Biochemist: What surface of CyaY, the iron-sulfur cluster assembly protein, does this nanobody cover? Here are the sequences, each numbered sequentially rather than by an antibody scheme.

Target: MTDSEFHQQVDELLISFEEIIDNSDVELDYENSNSILTLYCRDGSQIIMNKQAPLHQLWVATKANGHHFAFINDAWIDNRTQQELSQVLTEAVKNQGGENVSF

Starting binder: QVQLQESGGGLVQAGGSLRLSCAASGYTDNIYVMGWYRQAPGKEREFVAAIDDGGTTRYADSVKGRFTISRDNAKNTVYLQMNSLKPEDTAVYYCAAYEYFNPETVYWGQGTQVTVSS

This is the structural model for those sequences.
């Protein structure tokens, strides 16, 4: 994966998460600034998503954990826990505010 | 708030080896990724290698199999072992350090010259 492909793929991914939130009835505000996507959860906590371009990774901080996702076999997989990004994000939003949205 | 100090550069014959070191000091608690970039005269600075605090690495294709990045977390130090050196590896090598969630803040060292003679 080239650097340009990495950036494009992550930028498109983050836009897709924004669209999912926009098309839902959940109470979940977000901000995307300089490719940092921040979700503002109902309990006052945040979920923050950021590129780590030197490693071709997407890093995600939830209230519970920090995750380092790499693109493996057409999925974003945490290299430490082997969890999928969509699953981690869906669970984190539910845990940090009780909102049900599938990413 | 983070200072990076490179060492280990020098002049070496083609086919030779060098080991670069970069020690981080200051407020290092949020430094999770460290790496190396290089810049040859008249060229753009280019990525060489990076490593996270858990040992996950990435290498540029041009150095894969010849260079090895490693890290001593207790010393806040990253190393670049450069083997089978070629004249095209001649450049100033810069250490870089990255905070977890502050993409606007990249810390750079002053650079160390590596010169590979044919």
């Amino acid at each position: 994966m080239t650097d340009s492909e990495f950036h494009q793929q992550v930028d498109e991914l983050l836009i897709s998460f924004e669209e999912i939130i926009d098309n839902s009835d959940v109470e979940l505000d977000y901000e995307n600034s300089n490719s940092i996507l921040t979700l503002y959860c109902r309990d006052g906590s945040q979920i923050i998503m950021n590129k780590q371009a030197p490693l071709h990774q997407l890093w995600v901080a939830t209230k519970a954990n920090g995750h380092h996702f790499a693109f493996i076999n057409d999925a974003w997989i945490d290299n430490r826990t082997q969890q999928e990004l969509s699953q981690v994000l869906t669970e984190a939003v539910k845990n940090q505010g009780g909102e049900n949205v599938s990413f | 708030q983070v200072q990076l100090q490179e060492s280990g550069g020098g002049l070496v014959q083609a086919g030779g080896s060098l080991r670069l070191s970069c020690a981080a000091s200051g407020y290092t608690d949020n430094i999770y990724v460290m790496g190396w970039y290089r810049q040859a005269p008249g060229k753009e600075r280019e990525f060489v290698a990076a490593i996270d605090d858990g040992g996950t690495t990435r290498y540029a294709d041009s150095v894969k199999g010849r260079f090895t990045i490693s890290r001593d977390n207790a010393k806040n130090t990253v190393y670049l072992q450069m083997n089978s050196l070629k004249p095209e590896d001649t450049a100033v090598y810069y250490c870089a350090a990255y905070e977890y969630f502050n993409p606007e803040t990249v810390y750079w060292g002053q650079g160390t010259q590596v010169t590979v003679s044919s």

Structural biologist: It covers a protruding nonpolar patch at the target's P54 and L55, plus neighboring strands bearing N50, Q52 and W59. The binder's V33, F47, A50, R58 and Y98 surround P54, while its CDR3 loop lies across the strands. All structures and binding effects here are computed, not measured.

Biochemist: The first step changes the binder's V to E at position 33, Y to V at 98, F to L at 101 and N to H at 102.

Structural biologist: It scores far below the start, with no reliable placement. V33 and Y98 originally touch the target's P54, and F101 its W59. Charge and smaller side chains may spoil that packing, but no change is isolated.

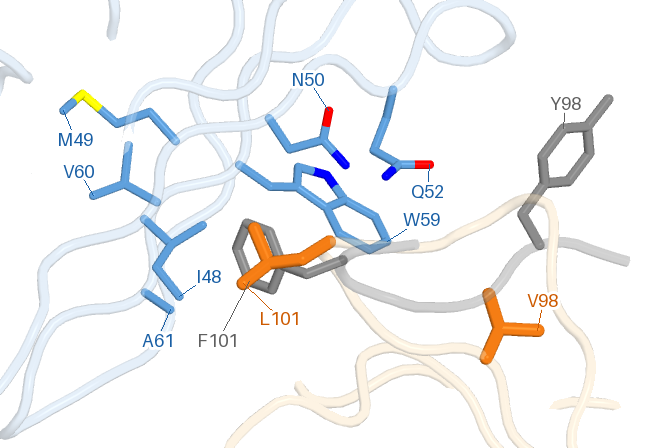
The changes F to L at 101 and Y to V at 98 near N50, Q52 and W59, with old side chains gray, new ones orange and target residues blue. Dashes in these pictures mark polar contacts in a single prediction; the text counts only contacts that most of the models share.

Biochemist: What about Y to N at position 32, G to S at 54, T to F at 57 and R to I at 58?

Structural biologist: These are predicted to weaken binding greatly, leaving the pose uncertain. They remove the ring against the target's W59 and the arginine that pairs with its D3; either could matter.

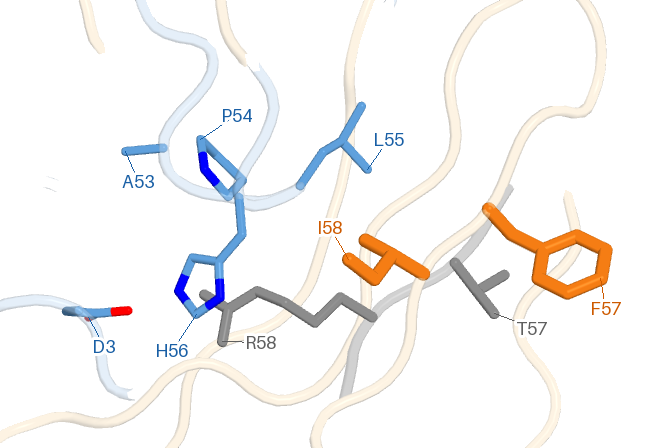
R to I at 58 and T to F at 57, near target D3, P54 and L55.

Biochemist: And V to L at position 106, in CDR3?

Structural biologist: It scores below the start. Neither side chain holds a steady target contact, but the binder's Y100 loses its backbone hydrogen bond to Q52, suggesting an indirect effect on the loop.

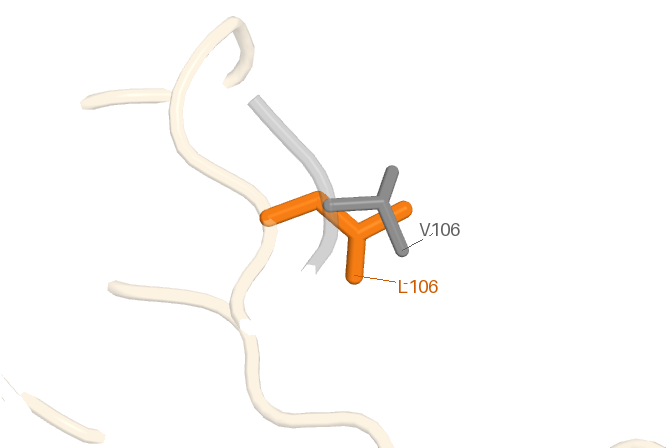
V to L at 106, with no target residue close enough to draw.

Biochemist: Next come Y to R at position 100 and F to E at 101.

Structural biologist: The modelled interface improves, making this the baseline. Both rings lay against the target's W59, which their charged replacements only graze. The binder's Y32 leaves W59 for Q52 and H68 and hydrogen-bonds to Q57. With so much packing lost, the contacts don't readily explain the gain.

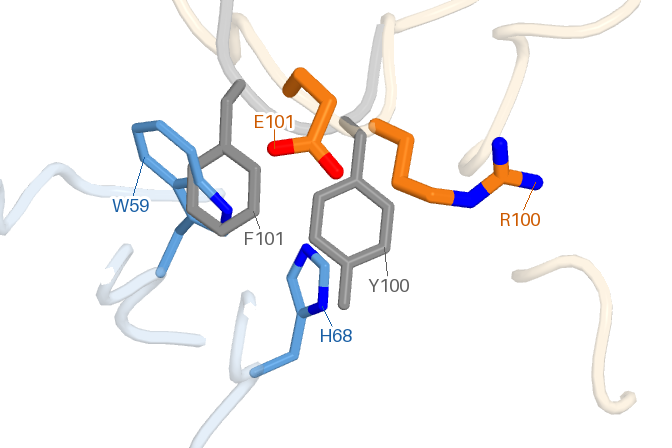
Y to R at 100 and F to E at 101, near target W59 and H68.

Biochemist: How does R to W at position 100 fare?

Structural biologist: It scores below the baseline. Tryptophan nestles against the target's N50, W59 and A61, but the binder's Y32 returns to W59 and loses its new partners. A ring at 100 may favor that earlier arrangement.

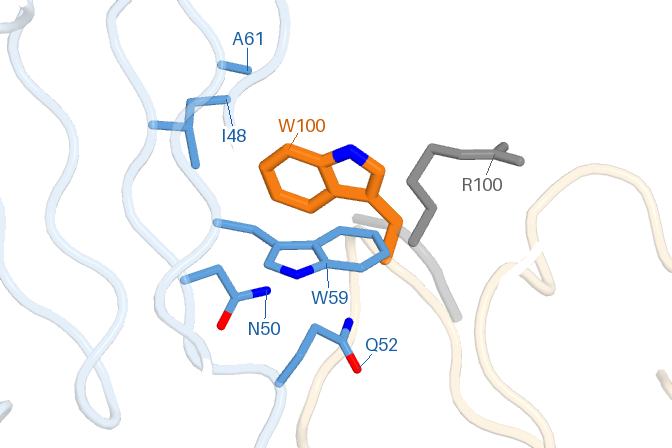
R to W at 100, near target N50, W59 and A61.

Biochemist: Now take T to N at position 56, Y to Q at 98, E to N at 104 and V to L at 106.

Structural biologist: Together they are predicted to strengthen binding greatly, and become the baseline. The pose shifts, costing the binder's R58 its salt bridge to D3. N56, replacing a marginal contact, hydrogen-bonds to the target's Q57. Q98 keeps tyrosine's contact with P54 and adds bonds to the K51 and A53 backbone. N104 trades I36 and N50 for bonds to H7, S35 and K51. Amides both donate and accept hydrogen bonds, which may suit this polar rim. L106, unhelpful alone earlier, now reaches P54. The credit belongs to the set.

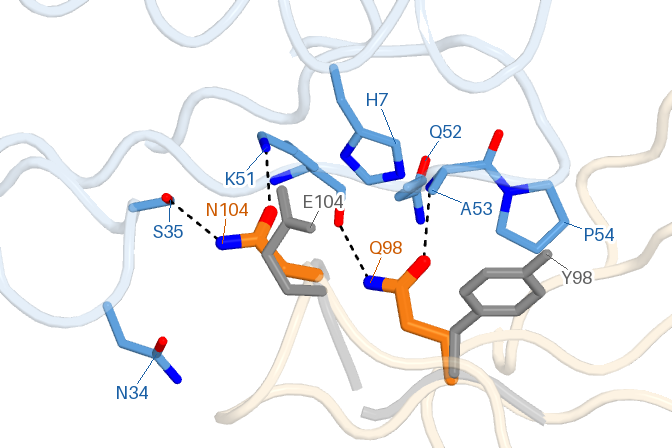
E to N at 104 and Y to Q at 98, near target H7, S35, K51 and A53.

Biochemist: What does D to F at position 52 do?

Structural biologist: The modelled interface deteriorates sharply, with no dependable pose. This CDR2 aspartate hydrogen-bonds to the target's Q52 beside L55; a phenyl ring cannot make that bond and is probably too bulky.

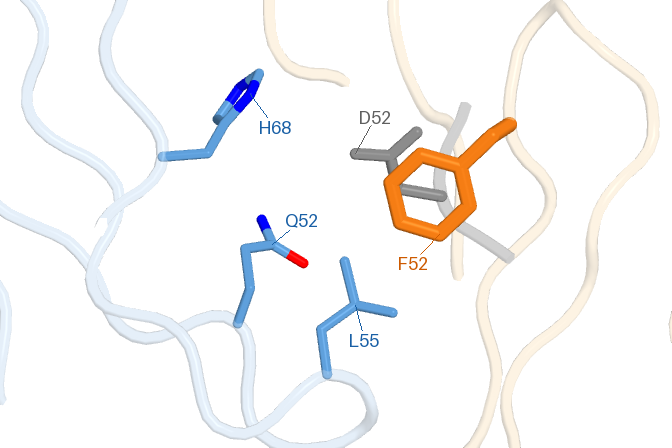
D to F at 52, near target Q52, L55 and H68.

Biochemist: Consider V to M at position 33, D to N at 52, Q to E at 98 and N to D at 102.

Structural biologist: That scores far below the baseline, and its placement is unresolved. Methionine may crowd the target's P54 and L55, while glutamate cannot donate to backbone carbonyls as glutamine can. The individual costs are unknown.

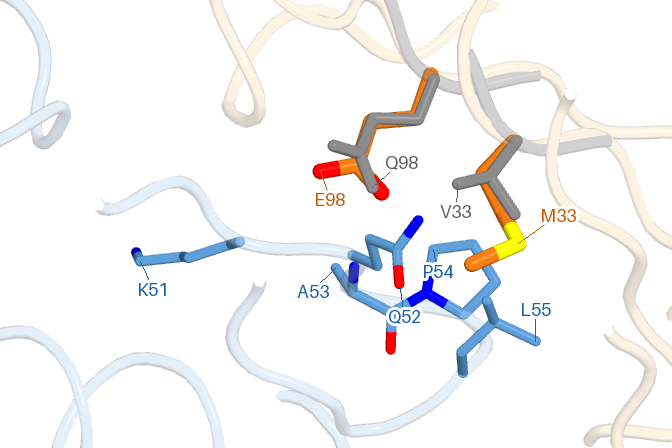
Q to E at 98 and V to M at 33, near target K51, A53 and P54.

Biochemist: And D to N at position 52 alone?

Structural biologist: It is predicted to weaken binding, though less severely. The bond to the target's Q52 survives, but the binder's V33 and A50 lose L55. Even a similar shape apparently disturbs nearby packing.

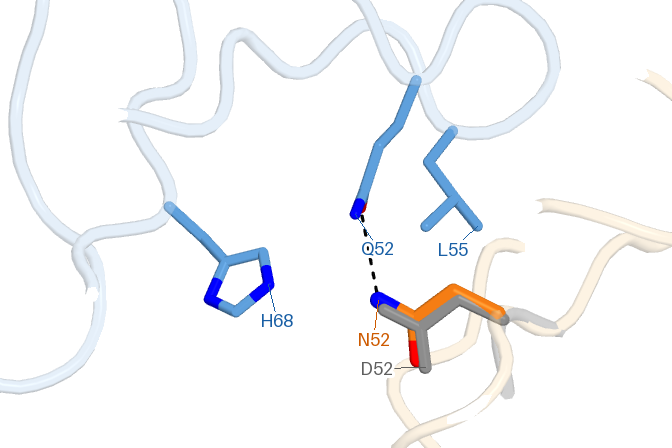
D to N at 52, near target Q52 and L55.

Biochemist: What about R to T at position 58?

Structural biologist: It scores far below the baseline, without a trustworthy pose. Arginine lies along the target's L55 and hydrogen-bonds to H56 and the P54 backbone. Threonine is presumably too short to do so.

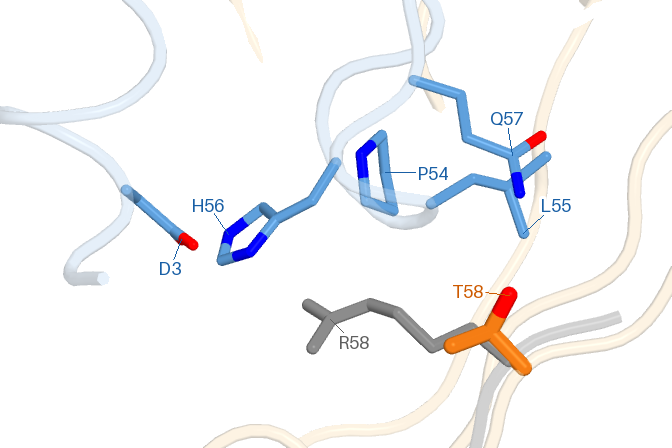
R to T at 58, near target P54, L55 and H56.

Biochemist: The next step is N to Y at position 56 with Q to W at 98.

Structural biologist: The modelled interface deteriorates badly. The rings touch the target's L55, Q57 and P54, but the amides' hydrogen bonds vanish and the pose shifts. R58 regains its salt bridge to D3, which evidently doesn't compensate.

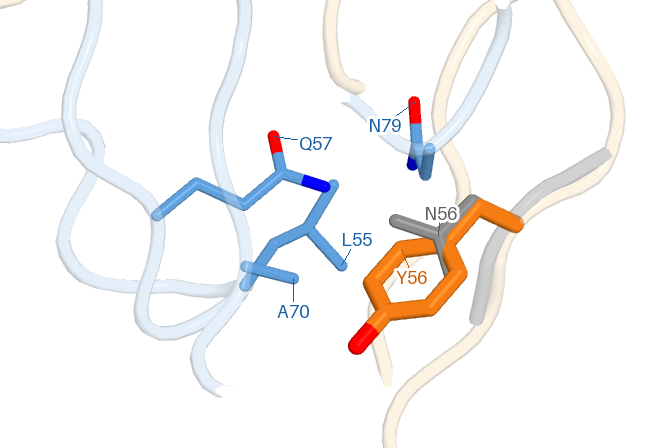
N to Y at 56, near target L55, Q57 and N79.

Biochemist: How about Y to F at position 32, in CDR1?

Structural biologist: It scores above the baseline and replaces it. Losing the hydroxyl costs a hydrogen bond to the target's Q52, but the ring now rests against N50 and W59 as well as Q52, and R58 gains a bond to the L55 backbone. The less polar ring probably seats better.

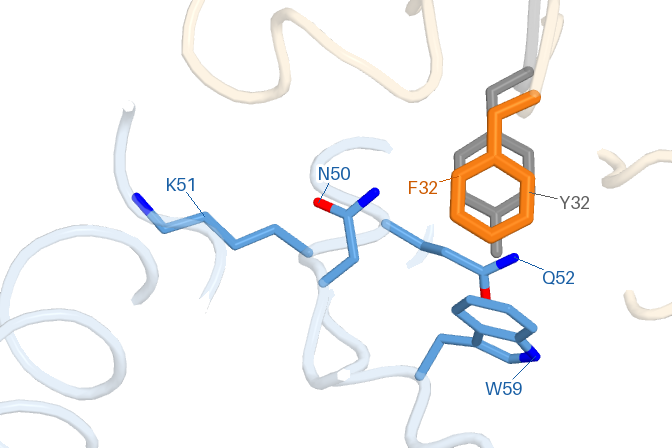
Y to F at 32, near target N50, Q52 and W59.

Biochemist: Then D to G at position 52, N to K at 56, R to Y at 58 and L to Y at 106?

Structural biologist: These are predicted to weaken binding greatly, and no convincing pose emerges. The original CDR2 side chains hydrogen-bond to the target's Q52, H68, Q57, N79 and the backbone around P54. Replacing them together probably dismantles that network.

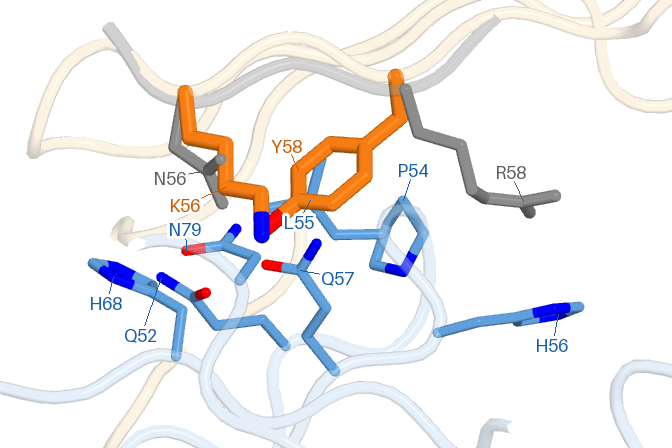
R to Y at 58 and N to K at 56, near target L55, Q57 and N79.

Biochemist: What follows from Q to L at position 98 and N to D at 102?

Structural biologist: The pair scores far below the baseline. Leucine still touches the target's Q52 but cannot bond to the K51 and A53 backbone. Aspartate loses asparagine's bond to N34. Either loss could be responsible.

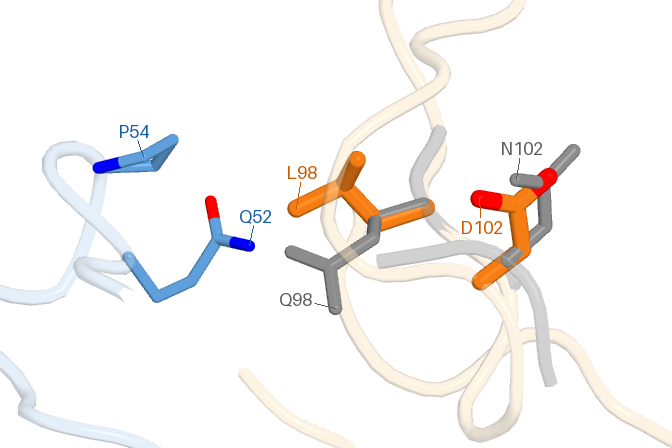
Q to L at 98 and N to D at 102, with target Q52 and P54.

Biochemist: And D to E at position 52 with P to S at 103?

Structural biologist: The modelled interface deteriorates severely, leaving the placement in doubt. Glutamate keeps the charge but may overreach the target's Q52 and H68. Serine removes the proline ring lying against I36 and K51, perhaps loosening CDR3.

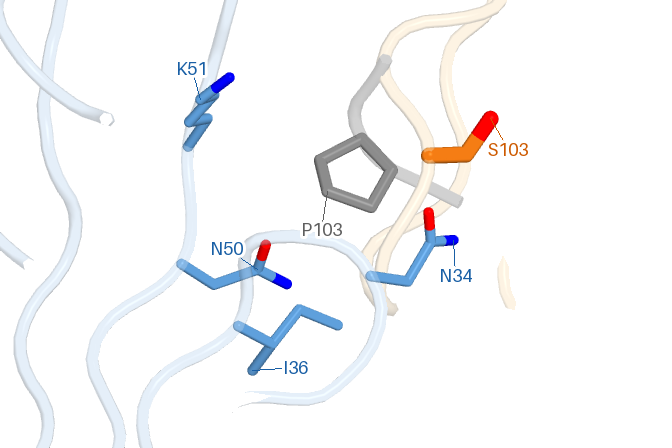
P to S at 103, near target I36 and K51.

Biochemist: Suppose we change E to V at position 101 and P to Q at 103.

Structural biologist: That scores far below the baseline. Glutamine adds hydrogen bonds to the target's N34, S35, N50 and K51, yet the bonds from binder positions 101 and 102 to N34 disappear, as does N104's to H7. New bonds apparently don't make up for a disturbed loop.

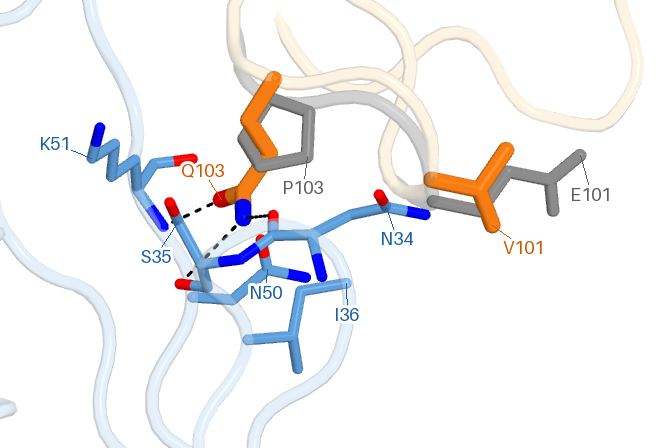
P to Q at 103 and E to V at 101, near target N34, S35 and K51.

Biochemist: What about N to Q at position 102 and P to N at 103?

Structural biologist: Predicted binding weakens greatly. Both replacements merely brush the target's I36, the loop's bonds to N34 go, and N104 loses S35. Proline may be shaping the loop, though it is never changed alone.

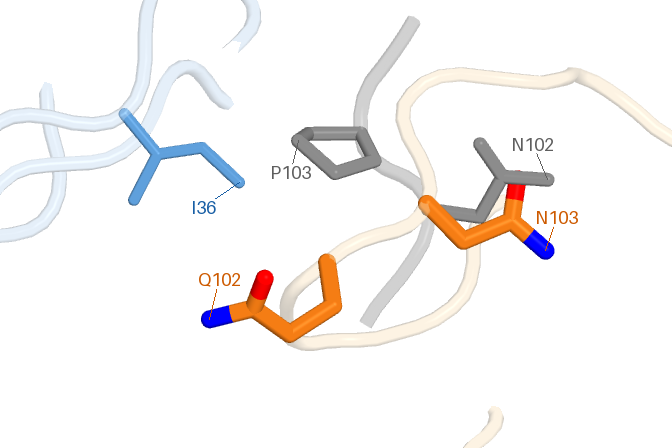
P to N at 103 and N to Q at 102, near target I36.

Biochemist: And A to V at position 50 with N to K at 104?

Structural biologist: They score far below the baseline, with no credible pose. Valine may crowd alanine's place against the target's P54 and L55, and lysine seems ill-suited to replace asparagine's bonds to H7, S35 and K51.

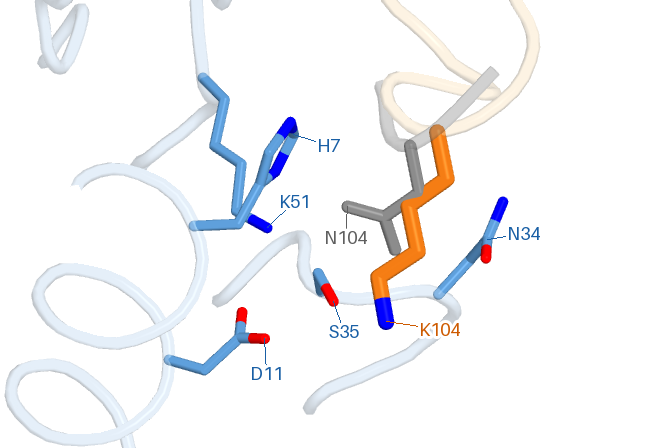
N to K at 104, near target H7, S35 and K51.

Biochemist: Which design comes out best overall?

Structural biologist: The one carrying F32, N56, Q98, R100, E101, N104 and L106. It scores far above the start, with a confidently predicted interface.

Final binder: QVQLQESGGGLVQAGGSLRLSCAASGYTDNIFVMGWYRQAPGKEREFVAAIDDGGNTRYADSVKGRFTISRDNAKNTVYLQMNSLKPEDTAVYYCAAQERENPNTLYWGQGTQVTVSS

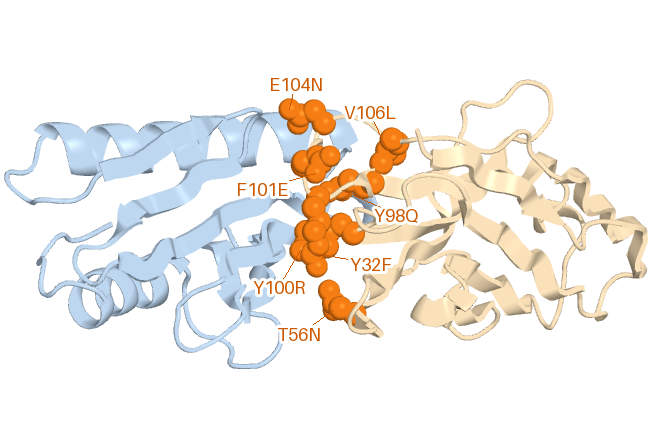
The final complex, target pale blue and binder pale orange, with changed side chains as orange spheres.

Biochemist: So what does this target want from a binder?

Structural biologist: The predictions favor a nonpolar cradle for its P54 and L55, built from the binder's V33, F47, A50 and L106, plus phenylalanine at 32 against W59. Around that, they favor well-placed hydrogen bonding: aspartate at 52 for the target's Q52 and H68, long arginine at 58 and glutamine at 98 for its exposed backbone, and short amides at 56, 102 and 104 for its polar rim, with proline at 103 against I36.

Single changes argue against replacing D52, shortening R58 or putting tryptophan at 100. Combined changes suggest, less certainly, avoiding rings at 56 and 98, extra bulk at 33 and 50, and loss of P103. An added contact is no predicted advantage if it displaces those already holding the binder in place.